Researcher: The target is an NAD(P)H-dependent oxidoreductase from Lentilactobacillus.

Target sequence: MKTILIFDHPYTLAASHNQPHFRSYSAAVAQKVIDHLHQKNINVDIIDLHQDKFDPVMHAEDLNNWRTKRSLNSQVDHYFNQLLQADQIIFVFPIWWELMPAMTKGFIDKVLSVNYSAMNDRASGNTK

Starting minibinder: MLSKYGYLTPSTFAVLDENGNVKEIRIIIYMSGEPPSEEEIEKDAEAIQKLVDETAKEVEARQ

Modeller: Every structure and binding outcome here is a computed prediction, with nothing measured.

Researcher: The first round changes the binder's Ile25 to Arg, Ser32 to Met and Gly33 to Phe. What happens?

Modeller: Predicted affinity falls sharply, and the binder cannot be placed reliably. Originally, its strand residues Ile25 and Ser32 meet target Gln88 and Ile89, and Ser26, Phe93 and Ile95, respectively, while loop residue Gly33 grazes Tyr25 and Ile95. Added bulk may crowd the interface, but no single substitution can be blamed.

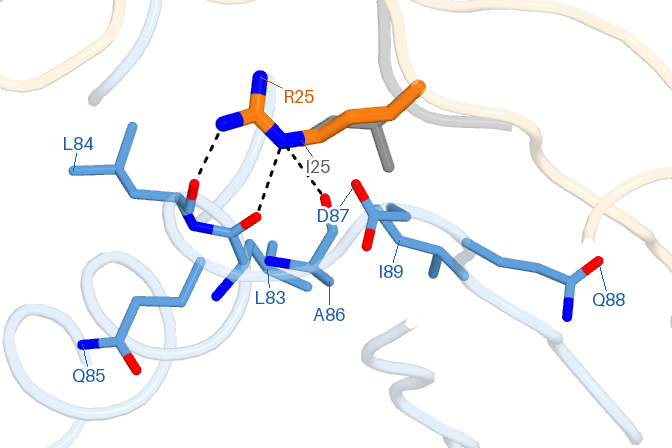
Ile25 to Arg near target Gln88 and Ile89, with old side chains gray, new ones orange and target residues blue. Each close-up shows one of several predicted models, with close polar atoms joined by dashes; the discussion ignores those that don't recur across predictions.

Researcher: What about Val15 to Ser with Ile25 to Leu?

Modeller: This scores far below the starting design, with no dependable pose. Val15 originally just brushes target Leu84. Both substitutions remove branching next to the backbone, which suits strands, so the binder's sheet may suffer.

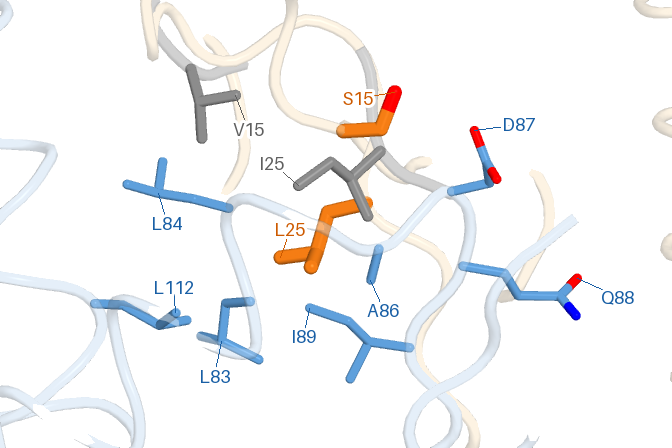
Ile25 to Leu and Val15 to Ser, overlaid on the earlier pose near target Leu84, Gln88 and Ile89.

Researcher: And Tyr30 to Phe, Met31 to Phe and Glu42 to Gln?

Modeller: Predicted binding is greatly reduced, and the placement is uncertain. In the starting binder, Tyr30 rests on target Val29 and pairs its backbone with Phe91 and Phe93, while Met31 lies against Phe93 and Ile95. Neutral Gln cannot keep the salt bridge from helical Glu42 to target Lys32, which may contribute.

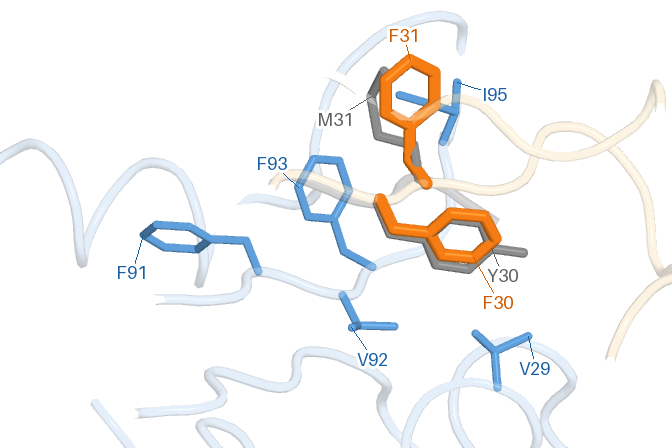
Tyr30 to Phe and Met31 to Phe beside target Val29, Phe93 and Ile95.

Researcher: How does Thr55 to Ile fare alone?

Modeller: It is expected to reduce affinity severely, and no convincing pose emerges. Thr55, on the binder's helix, touches target Met1 and hydrogen-bonds to Gln88. Ile keeps the branching but lacks the hydroxyl, suggesting that this polar contact matters.

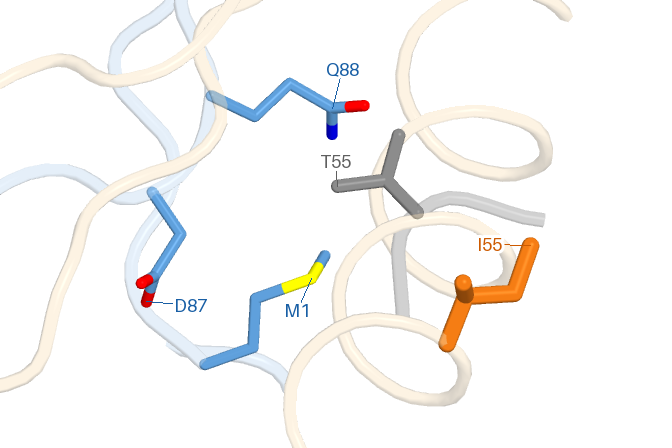
Thr55 to Ile, overlaid on the earlier pose near target Met1 and Gln88.

Researcher: Next come Arg26 to Ile, Tyr30 to Leu and Met31 to Gln.

Modeller: Predicted affinity falls, with the pose again unresolved. All lie on the strand that pairs with the target's, where Arg26 originally bonds through its backbone to target Asp87 and Ile89 and leans on Gln88. Their effects cannot be separated here.

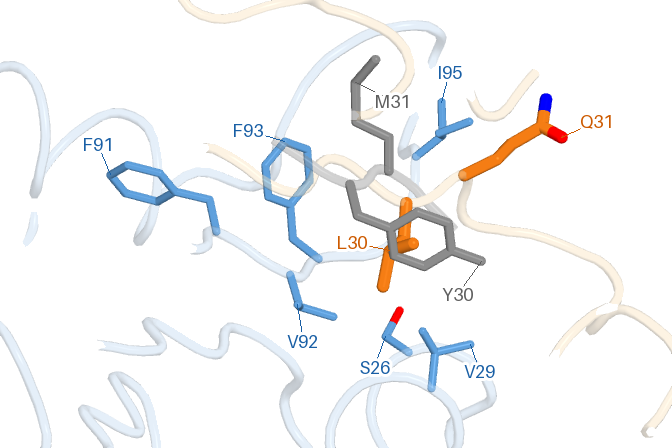
Tyr30 to Leu and Met31 to Gln, overlaid on the earlier pose near target Val29, Phe93 and Ile95.

Researcher: What do Ala14 to Tyr and Ala45 to Leu do?

Modeller: They are predicted to impair binding. Strand position 14 swaps a faint contact with target Met119 for one with Asn115, and Leu45 meets Lys32 as Ala did. Binder Pro36 gains target Tyr25, but Glu38 loses its salt bridge to Arg23 and Ile41 leaves Ala28. The extra bulk may displace the binder's helix.

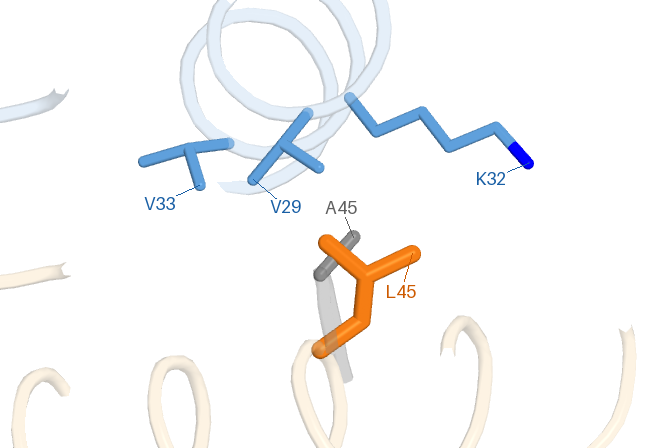
Ala45 to Leu beside target Val29, Lys32 and Val33.

Researcher: How about Gly33 to Asp and Pro36 to Ala, in the binder's loop?

Modeller: Predicted binding is improved, making this the best design so far. Asp33 grazes target Ile95 but no longer Tyr25, which Ala36 now brushes, and binder Ile27 loses target Ile89. These contacts do not explain the gain; altered loop flexibility might.

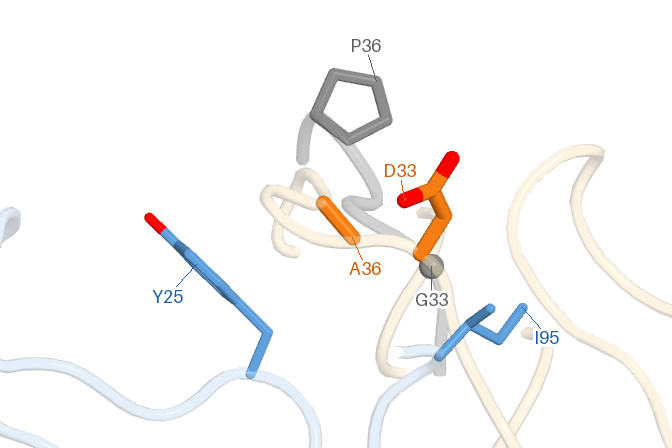
Gly33 to Asp and Pro36 to Ala near target Tyr25 and Ile95.

Researcher: On that design, what follows from Ile28 to Val and Ala45 to Gly?

Modeller: The pair scores below it. Val28 preserves the backbone bonds to target Ile89 and Phe91 and the packing against Ile90. Gly45 gives up target Lys32 and only skims Val29 and Val33. Glycine may also loosen the binder's helix.

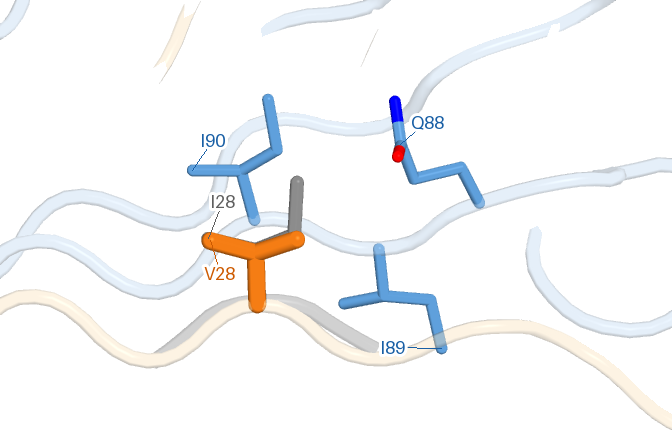
Ile28 to Val beside target Gln88, Ile89 and Ile90.

Researcher: And Ile25 to Leu together with Tyr30 to Leu?

Modeller: Predicted affinity falls. Leu25 moves from target Gln88 and Ile89 to Leu83, Ala86 and Asp87. Leu30 keeps its backbone pairing but trades target Val29 for Val92, perhaps lacking the reach to the target's helix. Binder Tyr7 also loses target Ile95.

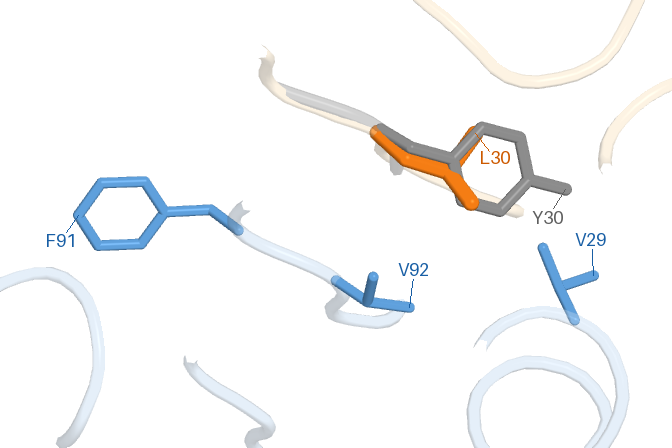
Tyr30 to Leu near target Val29, Phe91 and Val92.

Researcher: Take Tyr30 to Trp, Met31 to Leu and Ala45 to Leu.

Modeller: Predicted binding is strongly reduced. Each new residue retains its predecessor's partners, yet binder Ser32 loses its backbone bond to target Ile95, Tyr7 leaves Ile95 and Arg26 leaves Gln88. The changed shapes may strain the strand pairing.

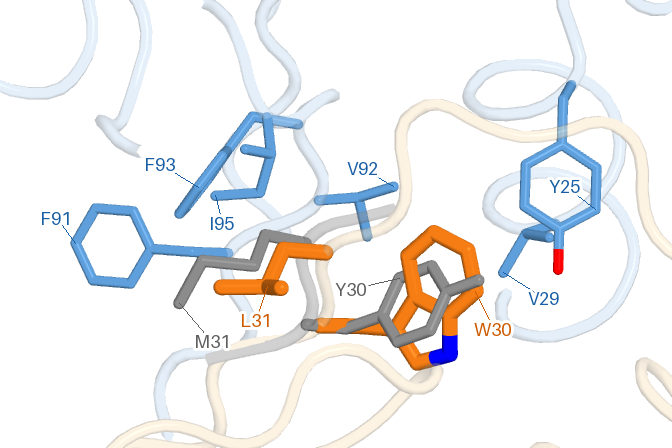
Tyr30 to Trp and Met31 to Leu near target Val29, Phe93 and Ile95.

Researcher: What about Arg26 to Leu with Gln49 to Ala?

Modeller: Predicted affinity drops steeply, and the binder shifts. Leu26 packs against target Ile89 and Phe91, while binder Ile25 takes over the backbone bonds to Asp87 and Ile89, suggesting a slip in strand register. On the binder's helix, Ala49 still touches target His36 but loses Val33 and the hydrogen bond to Lys32's backbone.

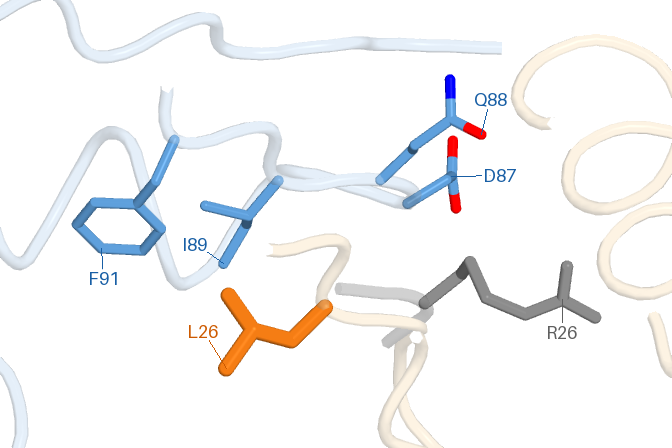
Arg26 to Leu beside target Asp87, Gln88, Ile89 and Phe91.

Researcher: How does Met31 to Gln do by itself?

Modeller: It is expected to enhance affinity, and joins Asp33 and Ala36 in the best design so far. Gln31 lies against target Phe93 and Ile95 just as Met did, so the contacts leave the gain unexplained. Its earlier poor showing may reflect the accompanying substitutions or the different loop.

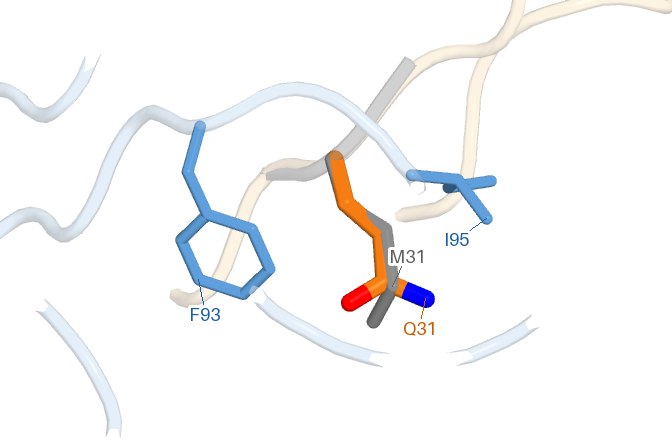
Met31 to Gln beside target Phe93 and Ile95.

Researcher: Next are Phe13 to Gln and Tyr30 to Asp.

Modeller: They score far below the best design so far, without a trustworthy pose. Phe13, on the binder's first strand, had covered target Leu112 and Asn115, and Tyr30 had covered Val29. Polar replacements probably suit the Leu and Val surfaces poorly.

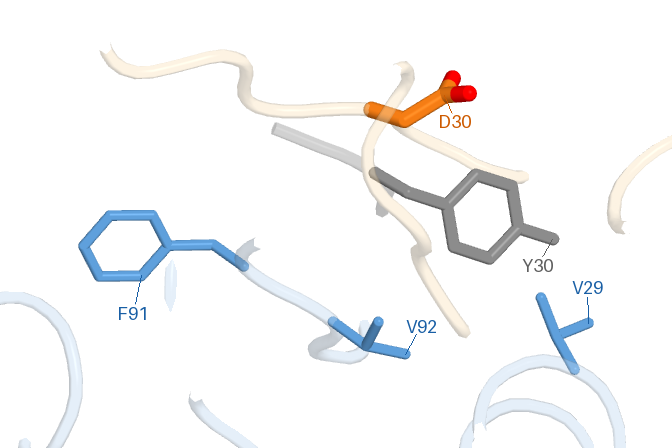
Tyr30 to Asp near target Val29, Phe91 and Val92.

Researcher: What of Ala14 to Pro, Ser37 to Pro and Glu40 to Asp?

Modeller: Predicted affinity rises, and all are carried forward. Pro14 keeps the backbone bond to target Asn115 and adds packing against Met119. Positions 37 and 40 previously had no steady contact; now Pro37 in the loop brushes target Tyr25, and Asp40 in the helix makes a backbone hydrogen bond to it. Binder Ser32 also reaches Tyr25, and Glu34 bonds to Ser26. The prolines may steady this arrangement, though the credit belongs to the group.

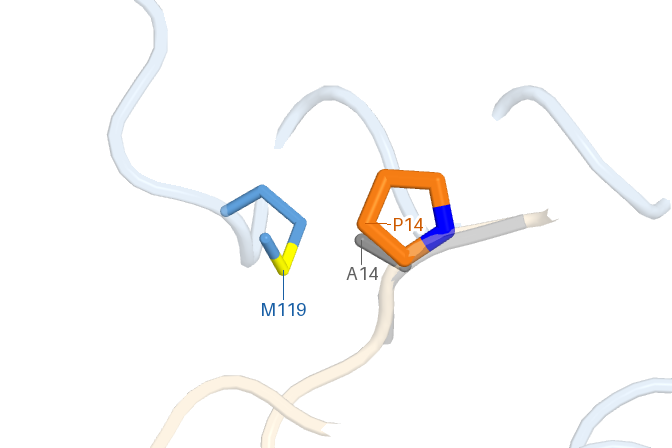
Ala14 to Pro beside target Met119.

Researcher: From there, what does Asp44 to Ser do?

Modeller: It is predicted to impair binding greatly. Ser44, in the binder's helix, still touches target Val29 but lacks Asp's hydrogen bond to Tyr25. Binder Ser32 loses that tyrosine too, and Glu34 loses Ser26's backbone. Despite new contacts elsewhere, the carboxylate appears important for organizing this patch.

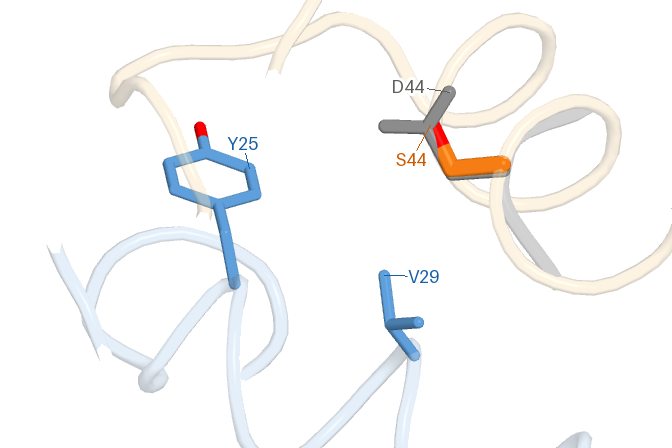
Asp44 to Ser near target Tyr25 and Val29.

Researcher: And Tyr30 to Ile?

Modeller: Predicted affinity falls sharply. Ile30 keeps the backbone pairing and target Val92, but exchanges Val29 for Ile90. Binder Asp40 loses its bond to target Tyr25, and Asp44 leaves Val29. Tyrosine's particular shape and hydroxyl may both count, since variants containing Phe or Trp also score poorly, albeit with other substitutions present.

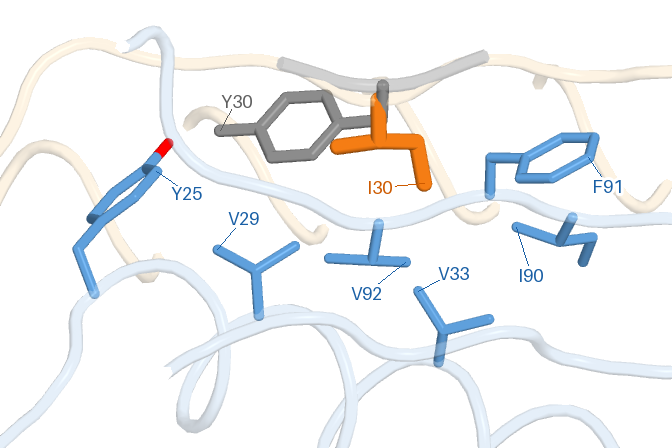
Tyr30 to Ile among target Tyr25, Val29, Ile90 and Val92.

Researcher: Which design is best overall?

Modeller: The one combining Ala14 to Pro, Met31 to Gln, Gly33 to Asp, Pro36 to Ala, Ser37 to Pro and Glu40 to Asp. Its predicted binding is far above the starting design's, with a confidently modelled interface.

Final sequence: MLSKYGYLTPSTFPVLDENGNVKEIRIIIYQSDEPAPEEDIEKDAEAIQKLVDETAKEVEARQ

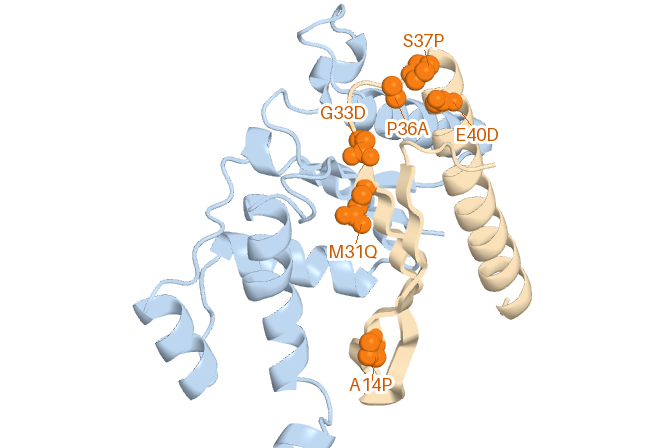
The final complex, with the target pale blue, the binder pale orange and side chains differing from the start as orange spheres.

Researcher: What does this target want from a binder?

Modeller: The predictions favor a strand, binder residues 26 to 32, paired with the target's backbone from Asp87 to Ile95. It carries isoleucines against the hydrophobic sheet, Tyr30 against target Val29 and Val92, and Gln31 over Phe93 and Ile95. On the binder's other strand, Phe13 covers target Leu112, while Pro14 and Leu16 meet Met119.

The favored binder helix supplies precise polar partners: Asp44 for target Tyr25 and Thr55 for Gln88 have the clearest support, with Glu42 and Gln49 also engaging Lys32. Replacing Tyr30, shortening Asp44 to Ser or removing Thr55's hydroxyl is disfavored. Changes to Ile25, Arg26 and Ala45 also warrant caution, though that evidence comes only from combined substitutions.